The binder covers one face of a helix near the N-terminus of its target, a methylated-DNA-protein-cysteine methyltransferase-related protein from an unclassified Marinomonas, together with a neighbouring loop. This surface mixes hydrophobic side chains with polar and charged ones, and the 94-residue minibinder meets it with its first two helices.

Target sequence: MSNQAMEQFKLVLFTQLHHIPKGELITYGGLAKRSGQANYARQVGRILKMLPKDTELPWFRVVKSNYEIAFEQDSDAYIRQKTLLEAEGWLIKGQKIKKA

Starting binder: QEELDEEMLRFIAEIVRIALLMEYERDLEENGEELSDEAIKKIFKKVRKKVLKLIRQLLKESGDDENSKDYEQFAEEVLEKRMKEMIRYFKRRQ

Computed backbone of the complex, before any changes:
């Protein structure tokens, strides 16, 4: 994929991310598929790390295919994602995300 | 008089910010830390093209392409403001 095509893919990806509703989750692979590149789940993860820390895009609704948080439990990213998911009514136990 | 969706306007502003950060990081890798006014204008021209294309596609798919010109104008205003800020920032670093 060319640099220009990758940049356009990133913008399409952010658009799809914006449309994930409150109280819903999507996997990295699911988001990749909705963004036109079903095999780019790992690339989606790397691209989401490029977002500013104060972004309004709902990065925290993106999870692993087994519906777990991808970040280590002592990391800032884990703490932030857990807090935001709990505010939307999810129960977090370790890495696992469950509907309350 | 424009009655535009506030959430869409916030999204457009966020996308402009993110696209500029990504393009700036690419330019930094190629050209180093110092940016001339011309380099800054080139970055903004590239981002403008990509953002306007995205807006047109998004509004066409949602059936709201009647408002595309108004959302595009908003994006251009955000880009202009940020370009002036970036030019000012780098002039102070001389």
């Amino acid at each position: 994929m060319s640099n220009q095509a990758m940049e356009q893919f990133k913008l399409v990806l952010f658009t799809q991310l914006h449309h994930i509703p409150k109280g819903e989750l999507i996997t990295y692979g699911g988001l990749a598929k909705r963004s036109g590149q079903a095999n780019y789940a790992r690339q989606v993860g790397r691209i989401l790390k490029m977002l500013p820390k104060d972004t309004e895009l709902p990065w925290f609704r993106v999870v692993k295919s087994n519906y777990e948080i991808a970040f280590e439990q002592d990391s800032d990213a884990y703490i932030r994602q857990k807090t935001l998911l709990e505010a939307e009514g999810w129960l977090i136990k370790g890495q696992k995300i469950k509907k309350a | 008089q424009e009655e535009l969706d506030e959430e869409m306007l916030r999204f457009i502003a966020e996308i402009v910010r993110i696209a500029l950060l990504m393009e700036y990081e690419r330019d930094l890798e190629e050209n180093g830390e110092e940016l001339s006014d011309e380099a800054i204008k080139k970055i903004f021209k590239k981002v403008r093209k990509k953002v306007l294309k995205l807006i047109r596609q998004l509004l066409k798919e949602s059936g709201d392409d009647e408002n595309s010109k108004d959302y595009e104008q908003f994006a251009e205003e955000v880009l202009e403001k940020r370009m002036k800020e970036m030019i000012r920032y780098f002039k102070r670093r001389q």

All structures and effects here are computed, not measured, and come from comparing predicted interfaces. Each candidate makes its changes to the running best, initially the starting binder.

The E7D/K50L/L54E variant is predicted to be a much stronger binder than the start. On the binder's second helix, Glu54 keeps the old leucine's contact with target Leu11, adds Val12 and hydrogen-bonds to Thr15. Leu50 still lies against target Glu7 and now also meets Gln8, with a backbone hydrogen bond. On the first helix, the shorter Asp7 only grazes target His18. The new polar contacts may explain the gain, though no single change can be credited. All three carry forward.

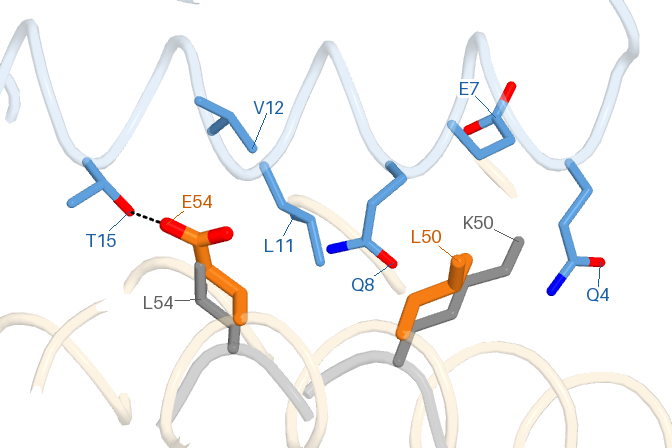
L54E and K50L near target Glu7, Gln8, Leu11, Val12 and Thr15, with old side chains gray, new ones orange and target residues blue. Here and below, any dashes link polar atoms that lie close in one sampled model; the discussion ignores those that don't recur across predictions.

Applied to this binder, I18L is predicted to be beneficial. Leucine sits in the same hydrophobic patch as isoleucine did, formed by target Phe14, Leu51, Pro52 and Leu57. With the partners unchanged, the gain may reflect a better fit or leucine's greater preference for helices. Leu18 is kept.

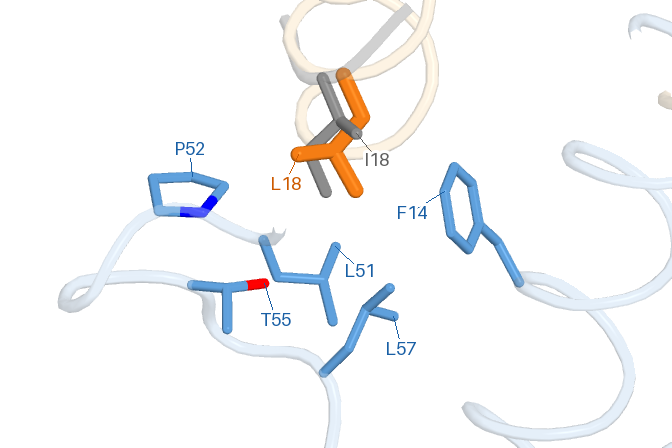
I18L among target Phe14, Leu51, Pro52 and Leu57.

Following Q57R/L58I, modelled binding is enhanced. Gln57, on the binder's second helix, had no lasting contact, whereas arginine lays its long chain against target Val12. Ile58 takes over leucine's contact with target Thr15, and binder Ile15 regains contact with target Phe14. The added nonpolar contact plausibly helps, and the pair joins the running best.

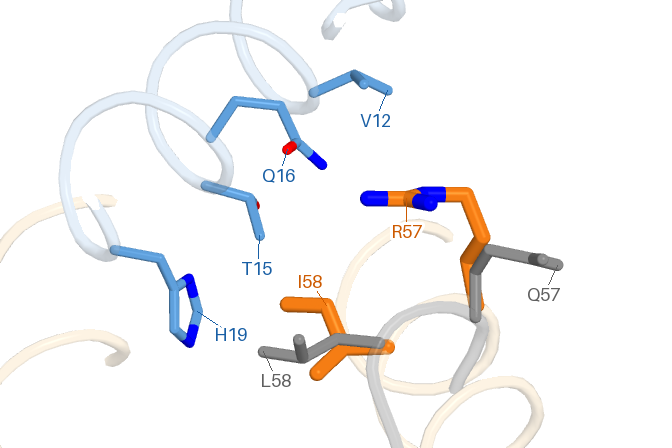
L58I and Q57R beside target Val12 and Thr15.

A19G/L21I/V51T is expected to weaken the complex greatly. Gly19 loses alanine's faint contact with target Leu11, Thr51 brushes that residue as valine did, and Ile21 stays on target Pro52. Binder Ile15 leaves target Phe14. These small shifts hardly explain the loss, but all three new residues are poorer helix formers and may unsettle the fold. The changes are dropped.

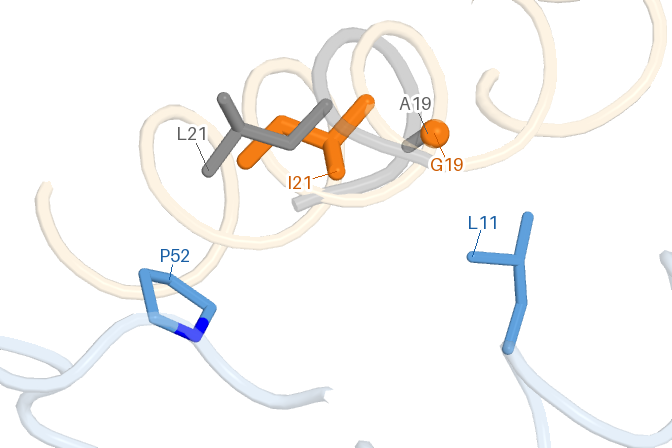
L21I and A19G with target Leu11 and Pro52.

The D7Y/L50A/E54D variant is a far weaker binder in the prediction, and is discarded. It yields no reliable bound arrangement, so its contacts cannot be read. In the running best, Asp7 hydrogen-bonds to target His18, Leu50 rests on target Glu7, and Glu54 hydrogen-bonds to target Gln8 and Thr15. One bulkier side chain and two shorter ones may disturb too many of these at once.

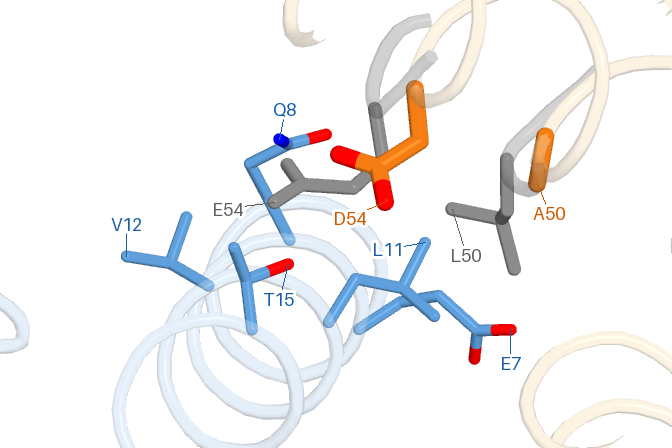
E54D and L50A facing target Glu7, Gln8, Leu11, Val12 and Thr15.

F11L/I15L/Y89D is predicted to benefit binding. The binder's new Leu11 keeps target Thr15 and His18 but gives up the ring's contacts with Phe14 and Leu57. Binder Leu15 now reaches target Leu11 as well as Phe14, while Asp89, on the third helix, has no steady contact. Binder Asp7, Glu14 and Arg17 gain packing on target His18, Leu57 and Pro52 respectively, suggesting that the first helix settles more snugly. This becomes the running best.

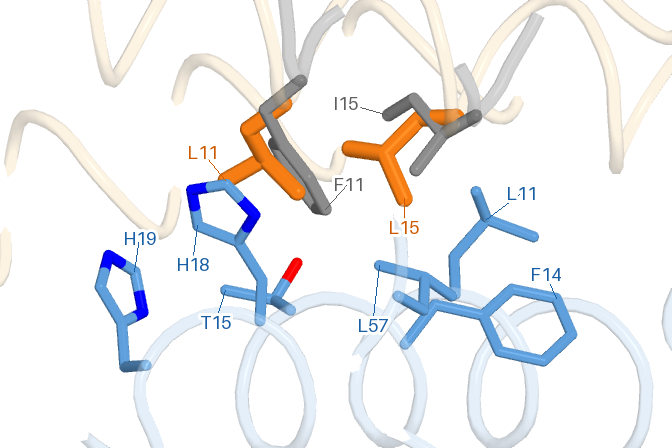
F11L and I15L against target Leu11, Phe14, Thr15, His18 and Leu57.

Following R17E/R57H, computed binding falls sharply. Binder Arg17 lay on target Pro52 and formed a salt bridge with Asp54. Glutamate does neither, and may be repelled by the acidic loop. His57 loses target Val12, and binder Leu15 and Leu21 part from target Leu11 and Pro52 respectively. Both arginines stay.

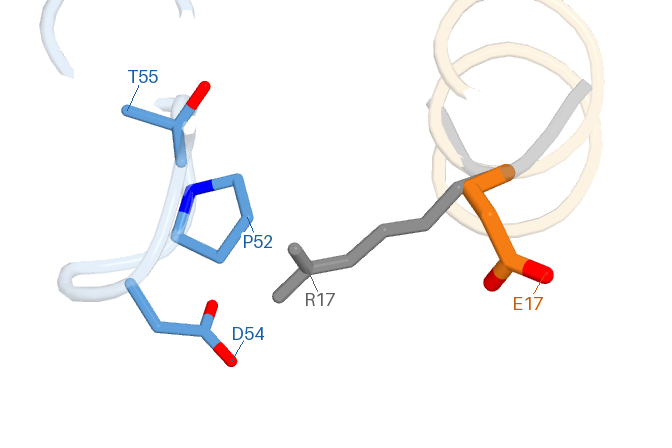
R17E beside target Pro52, Asp54 and Thr55.

L15R/R17F is expected to leave the complex much weaker, with no dependable model of how it sits. Arg15 would bring a charge to where leucine met the hydrophobic target residues Leu11 and Phe14, and Phe17 cannot form the salt bridge to target Asp54. Either could be responsible, and neither is kept.

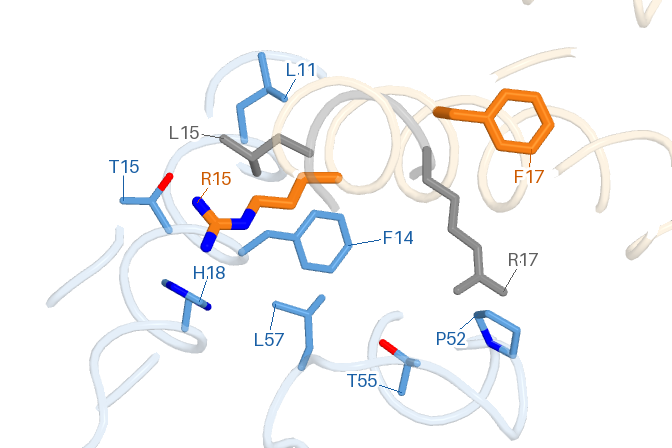
L15R and R17F near target Leu11, Phe14 and Pro52.

The K49R/R57H variant is about equal to the running best in predicted binding, and does not replace it. Arg49, like lysine, only skims target Gln4, and His57 again loses target Val12. That contact thus looks dispensable, which points to R17E as the likelier cause of the R17E/R57H loss.

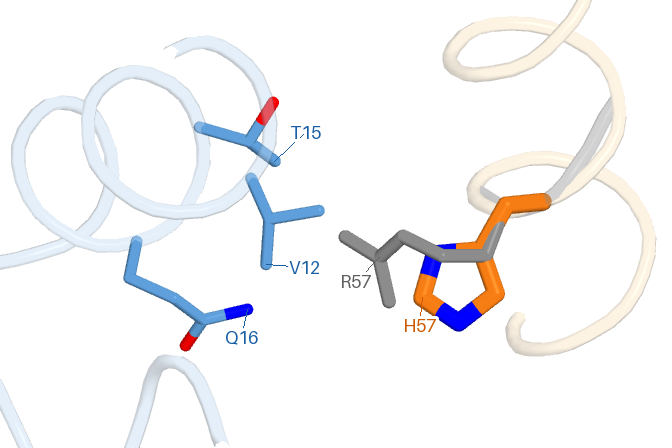
R57H near target Val12, Thr15 and Gln16.

M22E/K49E is predicted to be roughly neutral. Methionine lay against target Glu7 and Lys10. Glu22 forms a salt bridge with the lysine but brings like charge close to the glutamate, and the two effects may cancel. Binder Glu49 remains at the fringe, by target Gln4. The running best stands.

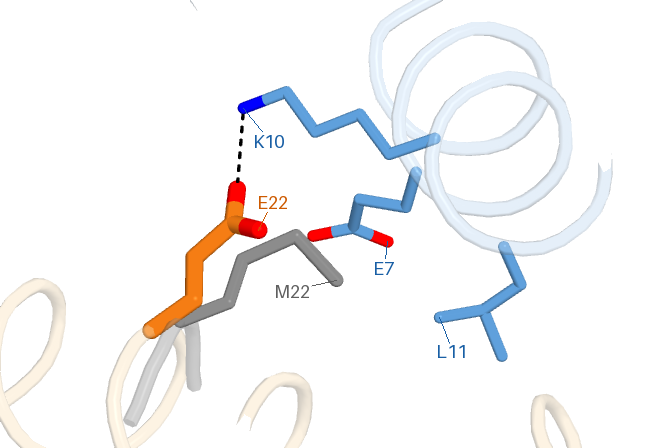
M22E with target Glu7, Lys10 and Leu11.

Following E23L/L50F, modelled binding is reduced. Leu23 replaces a like-charge approach to target Glu7 with packing, and Phe50 spreads from that residue onto target Gln4 and Gln8. However, binder Lys46 loses its salt bridge to target Glu7, and binder Met22 shifts from there to Phe14. Extra nonpolar contact may not repay a lost charge pair on this polar stretch, and the changes are set aside.

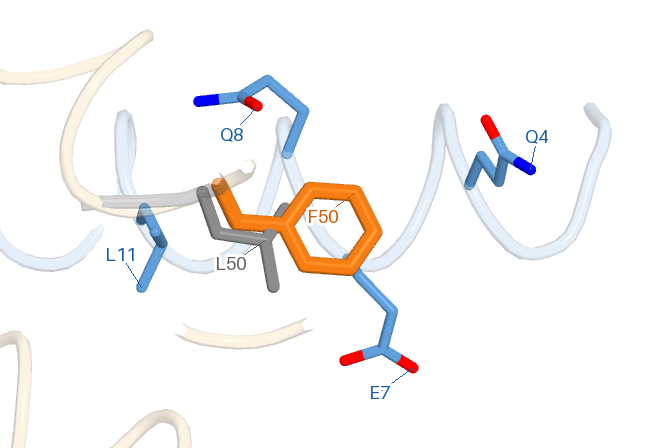
L50F over target Gln4, Glu7 and Gln8.

R17E/E23G is expected to weaken the complex. Glu17 again loses target Pro52 and Asp54, and binder Leu15 slips off target Leu11. Gly23 removes the like charge near target Glu7, but any relief seems insufficient. This second loss with R17E supports a positive charge facing the loop, so the running best is retained.

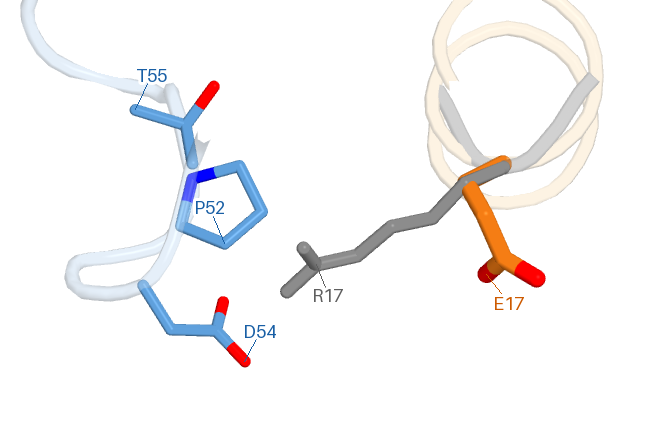
R17E opposite target Pro52, Asp54 and Thr55.

The R26K variant is predicted to bind about as well as the running best. Lysine preserves the salt bridge to target Glu7 without arginine's packing against it, so the charge appears to be the useful part. Arg26 remains.

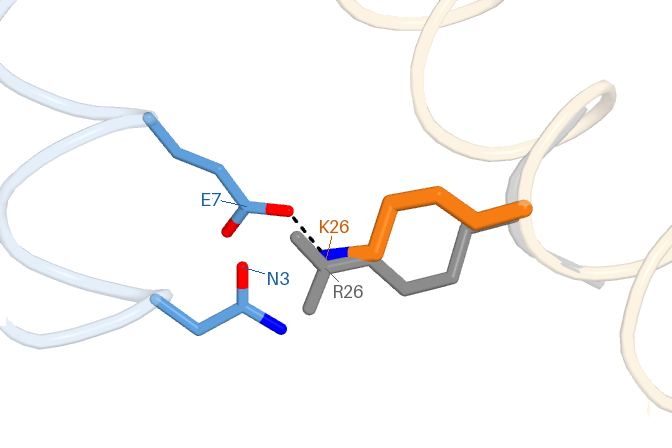
R26K near target Asn3 and Glu7.

E54A is predicted to be detrimental. Alanine still touches target Leu11 but loses Val12 and the hydrogen bond to Thr15, while binder Met22 leaves target Glu7. This lone change shows that Glu54 contributes, probably through both its reach and its polar tip, and the glutamate stays.

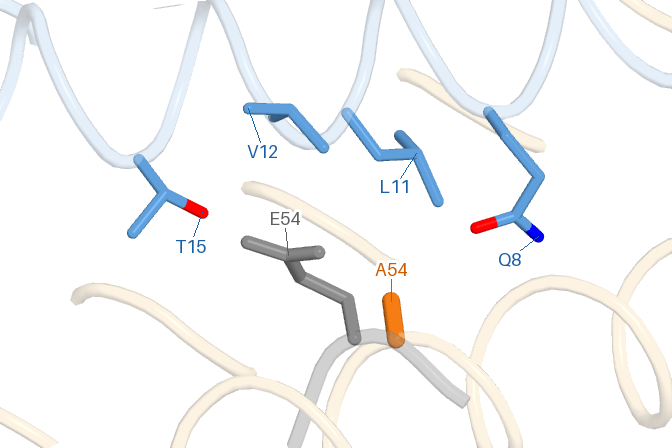
E54A facing target Leu11, Val12 and Thr15.

Following L11M/E23K/E54R, predicted binding is greatly reduced. Met11 keeps target Thr15 and His18, Arg54 reproduces glutamate's packing and hydrogen bond, and Lys23 scarcely reaches target Glu7. Elsewhere, binder Asp7, Leu15 and Met22 lose packing on target His18, Leu11 and Glu7 respectively. The changed residues' own contacts do not explain the drop, which may reflect a shifted first helix. None of the changes is adopted.

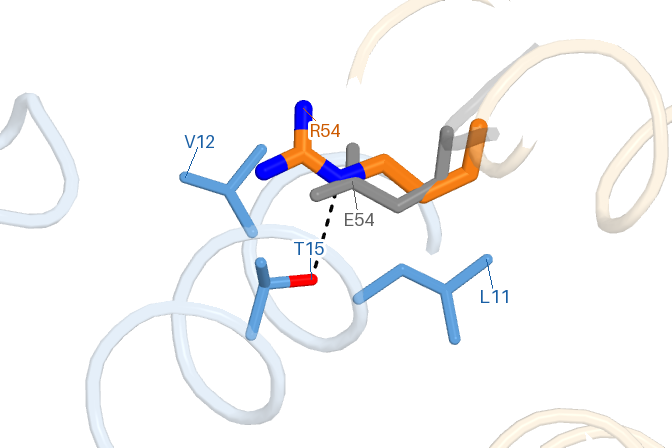
E54R beside target Leu11, Val12 and Thr15.

L11T is expected to weaken the complex severely, and is rejected. Where leucine rested on target Thr15 and His18, threonine merely brushes His18 and His19. Binder Asp7 also loses its hydrogen bond and packing with target His18. A short, polar side chain apparently neither fills this site nor supports its neighbour.

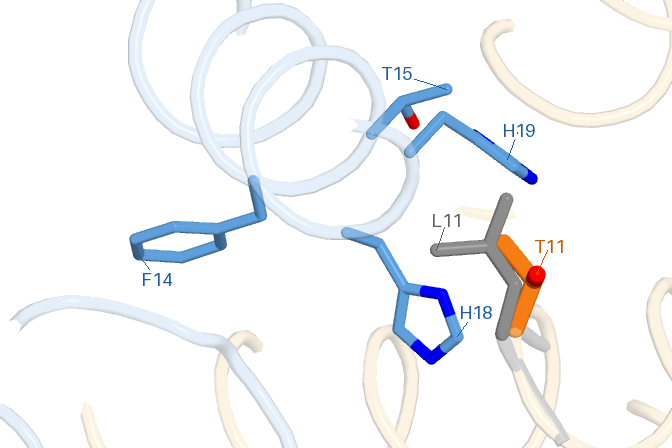
L11T near target Thr15, His18 and His19.

The L11Y/L15A variant is a much weaker predicted binder than the running best. Tyr11 packs on target Phe14, Thr15, His18 and Leu57, and hydrogen-bonds to Thr15 and the helix backbone. Ala15, however, loses target Phe14 and only grazes target Leu11. Since earlier designs accommodated a ring at position 11, the gap left by alanine is a plausible cause, though burying tyrosine's hydroxyl may also cost. Both leucines stay.

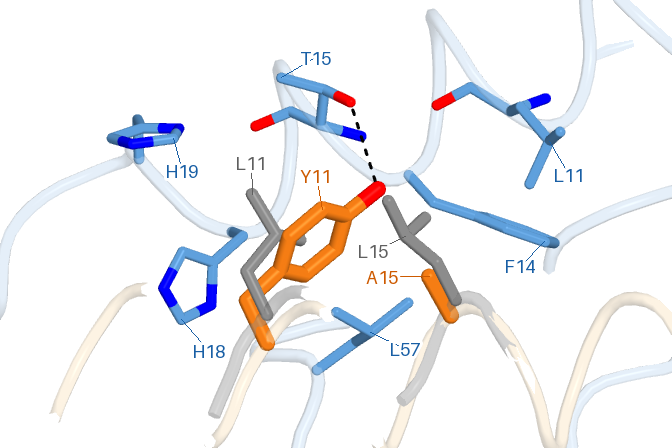
L11Y and L15A among target Leu11, Phe14, Thr15, His18 and Leu57.

R10Q/L11S/R26Q is predicted to be strongly detrimental. Gln10 gains a hydrogen bond to target Glu56, but Ser11 loses target Thr15 and Gln26 gives up the salt bridge to target Glu7. As with L11T, binder Asp7 lets go of target His18, so a small polar residue at position 11 probably shares the blame. The changes are not kept.

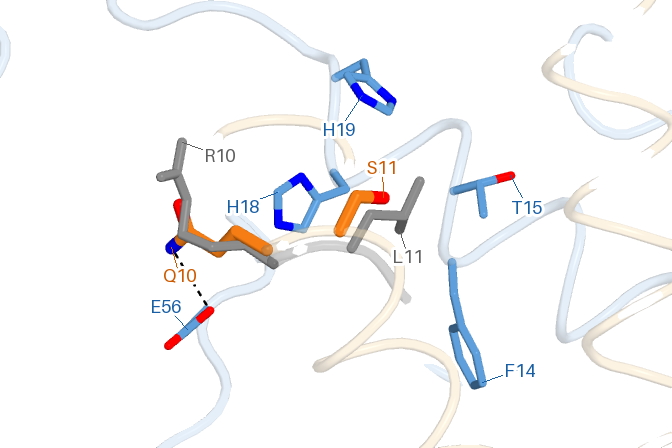
L11S and R10Q near target Thr15, His18 and Glu56.

The best design overall carries E7D/F11L/I15L/I18L/K50L/L54E/Q57R/L58I/Y89D. It has a confidently modelled interface and is predicted to bind far better than the start.

Final binder: QEELDEDMLRLIAELVRLALLMEYERDLEENGEELSDEAIKKIFKKVRKLVLKEIRRILKESGDDENSKDYEQFAEEVLEKRMKEMIRDFKRRQ

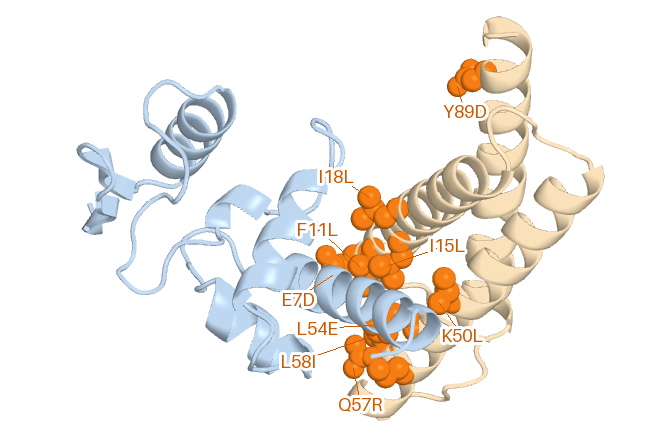
The final complex, with the target pale blue, the binder pale orange and side chains that differ from the start as orange spheres.

For this target, the predictions favor a row of leucines on the binder's first helix: position 11 against target Thr15 and His18, position 15 against target Leu11 and Phe14, and position 18 against target Phe14, Leu51 and Pro52. Around them, they favor binder Asp7 bonding to target His18, binder Arg17 pairing with target Asp54, and arginine or lysine at 26 facing target Glu7. On the second helix, the preferred design has leucine at 50 and a glutamate at 54 that spans target Leu11 and Val12 to hydrogen-bond with Thr15. Binder positions 22, 49 and 57 appear more tolerant.

The predictions argue against a small polar residue at binder position 11 and alanine at 54. From changes made in combination, they also caution against losing the positive charge at 17, shrinking or charging position 15, and placing poor helix formers within the binding helices.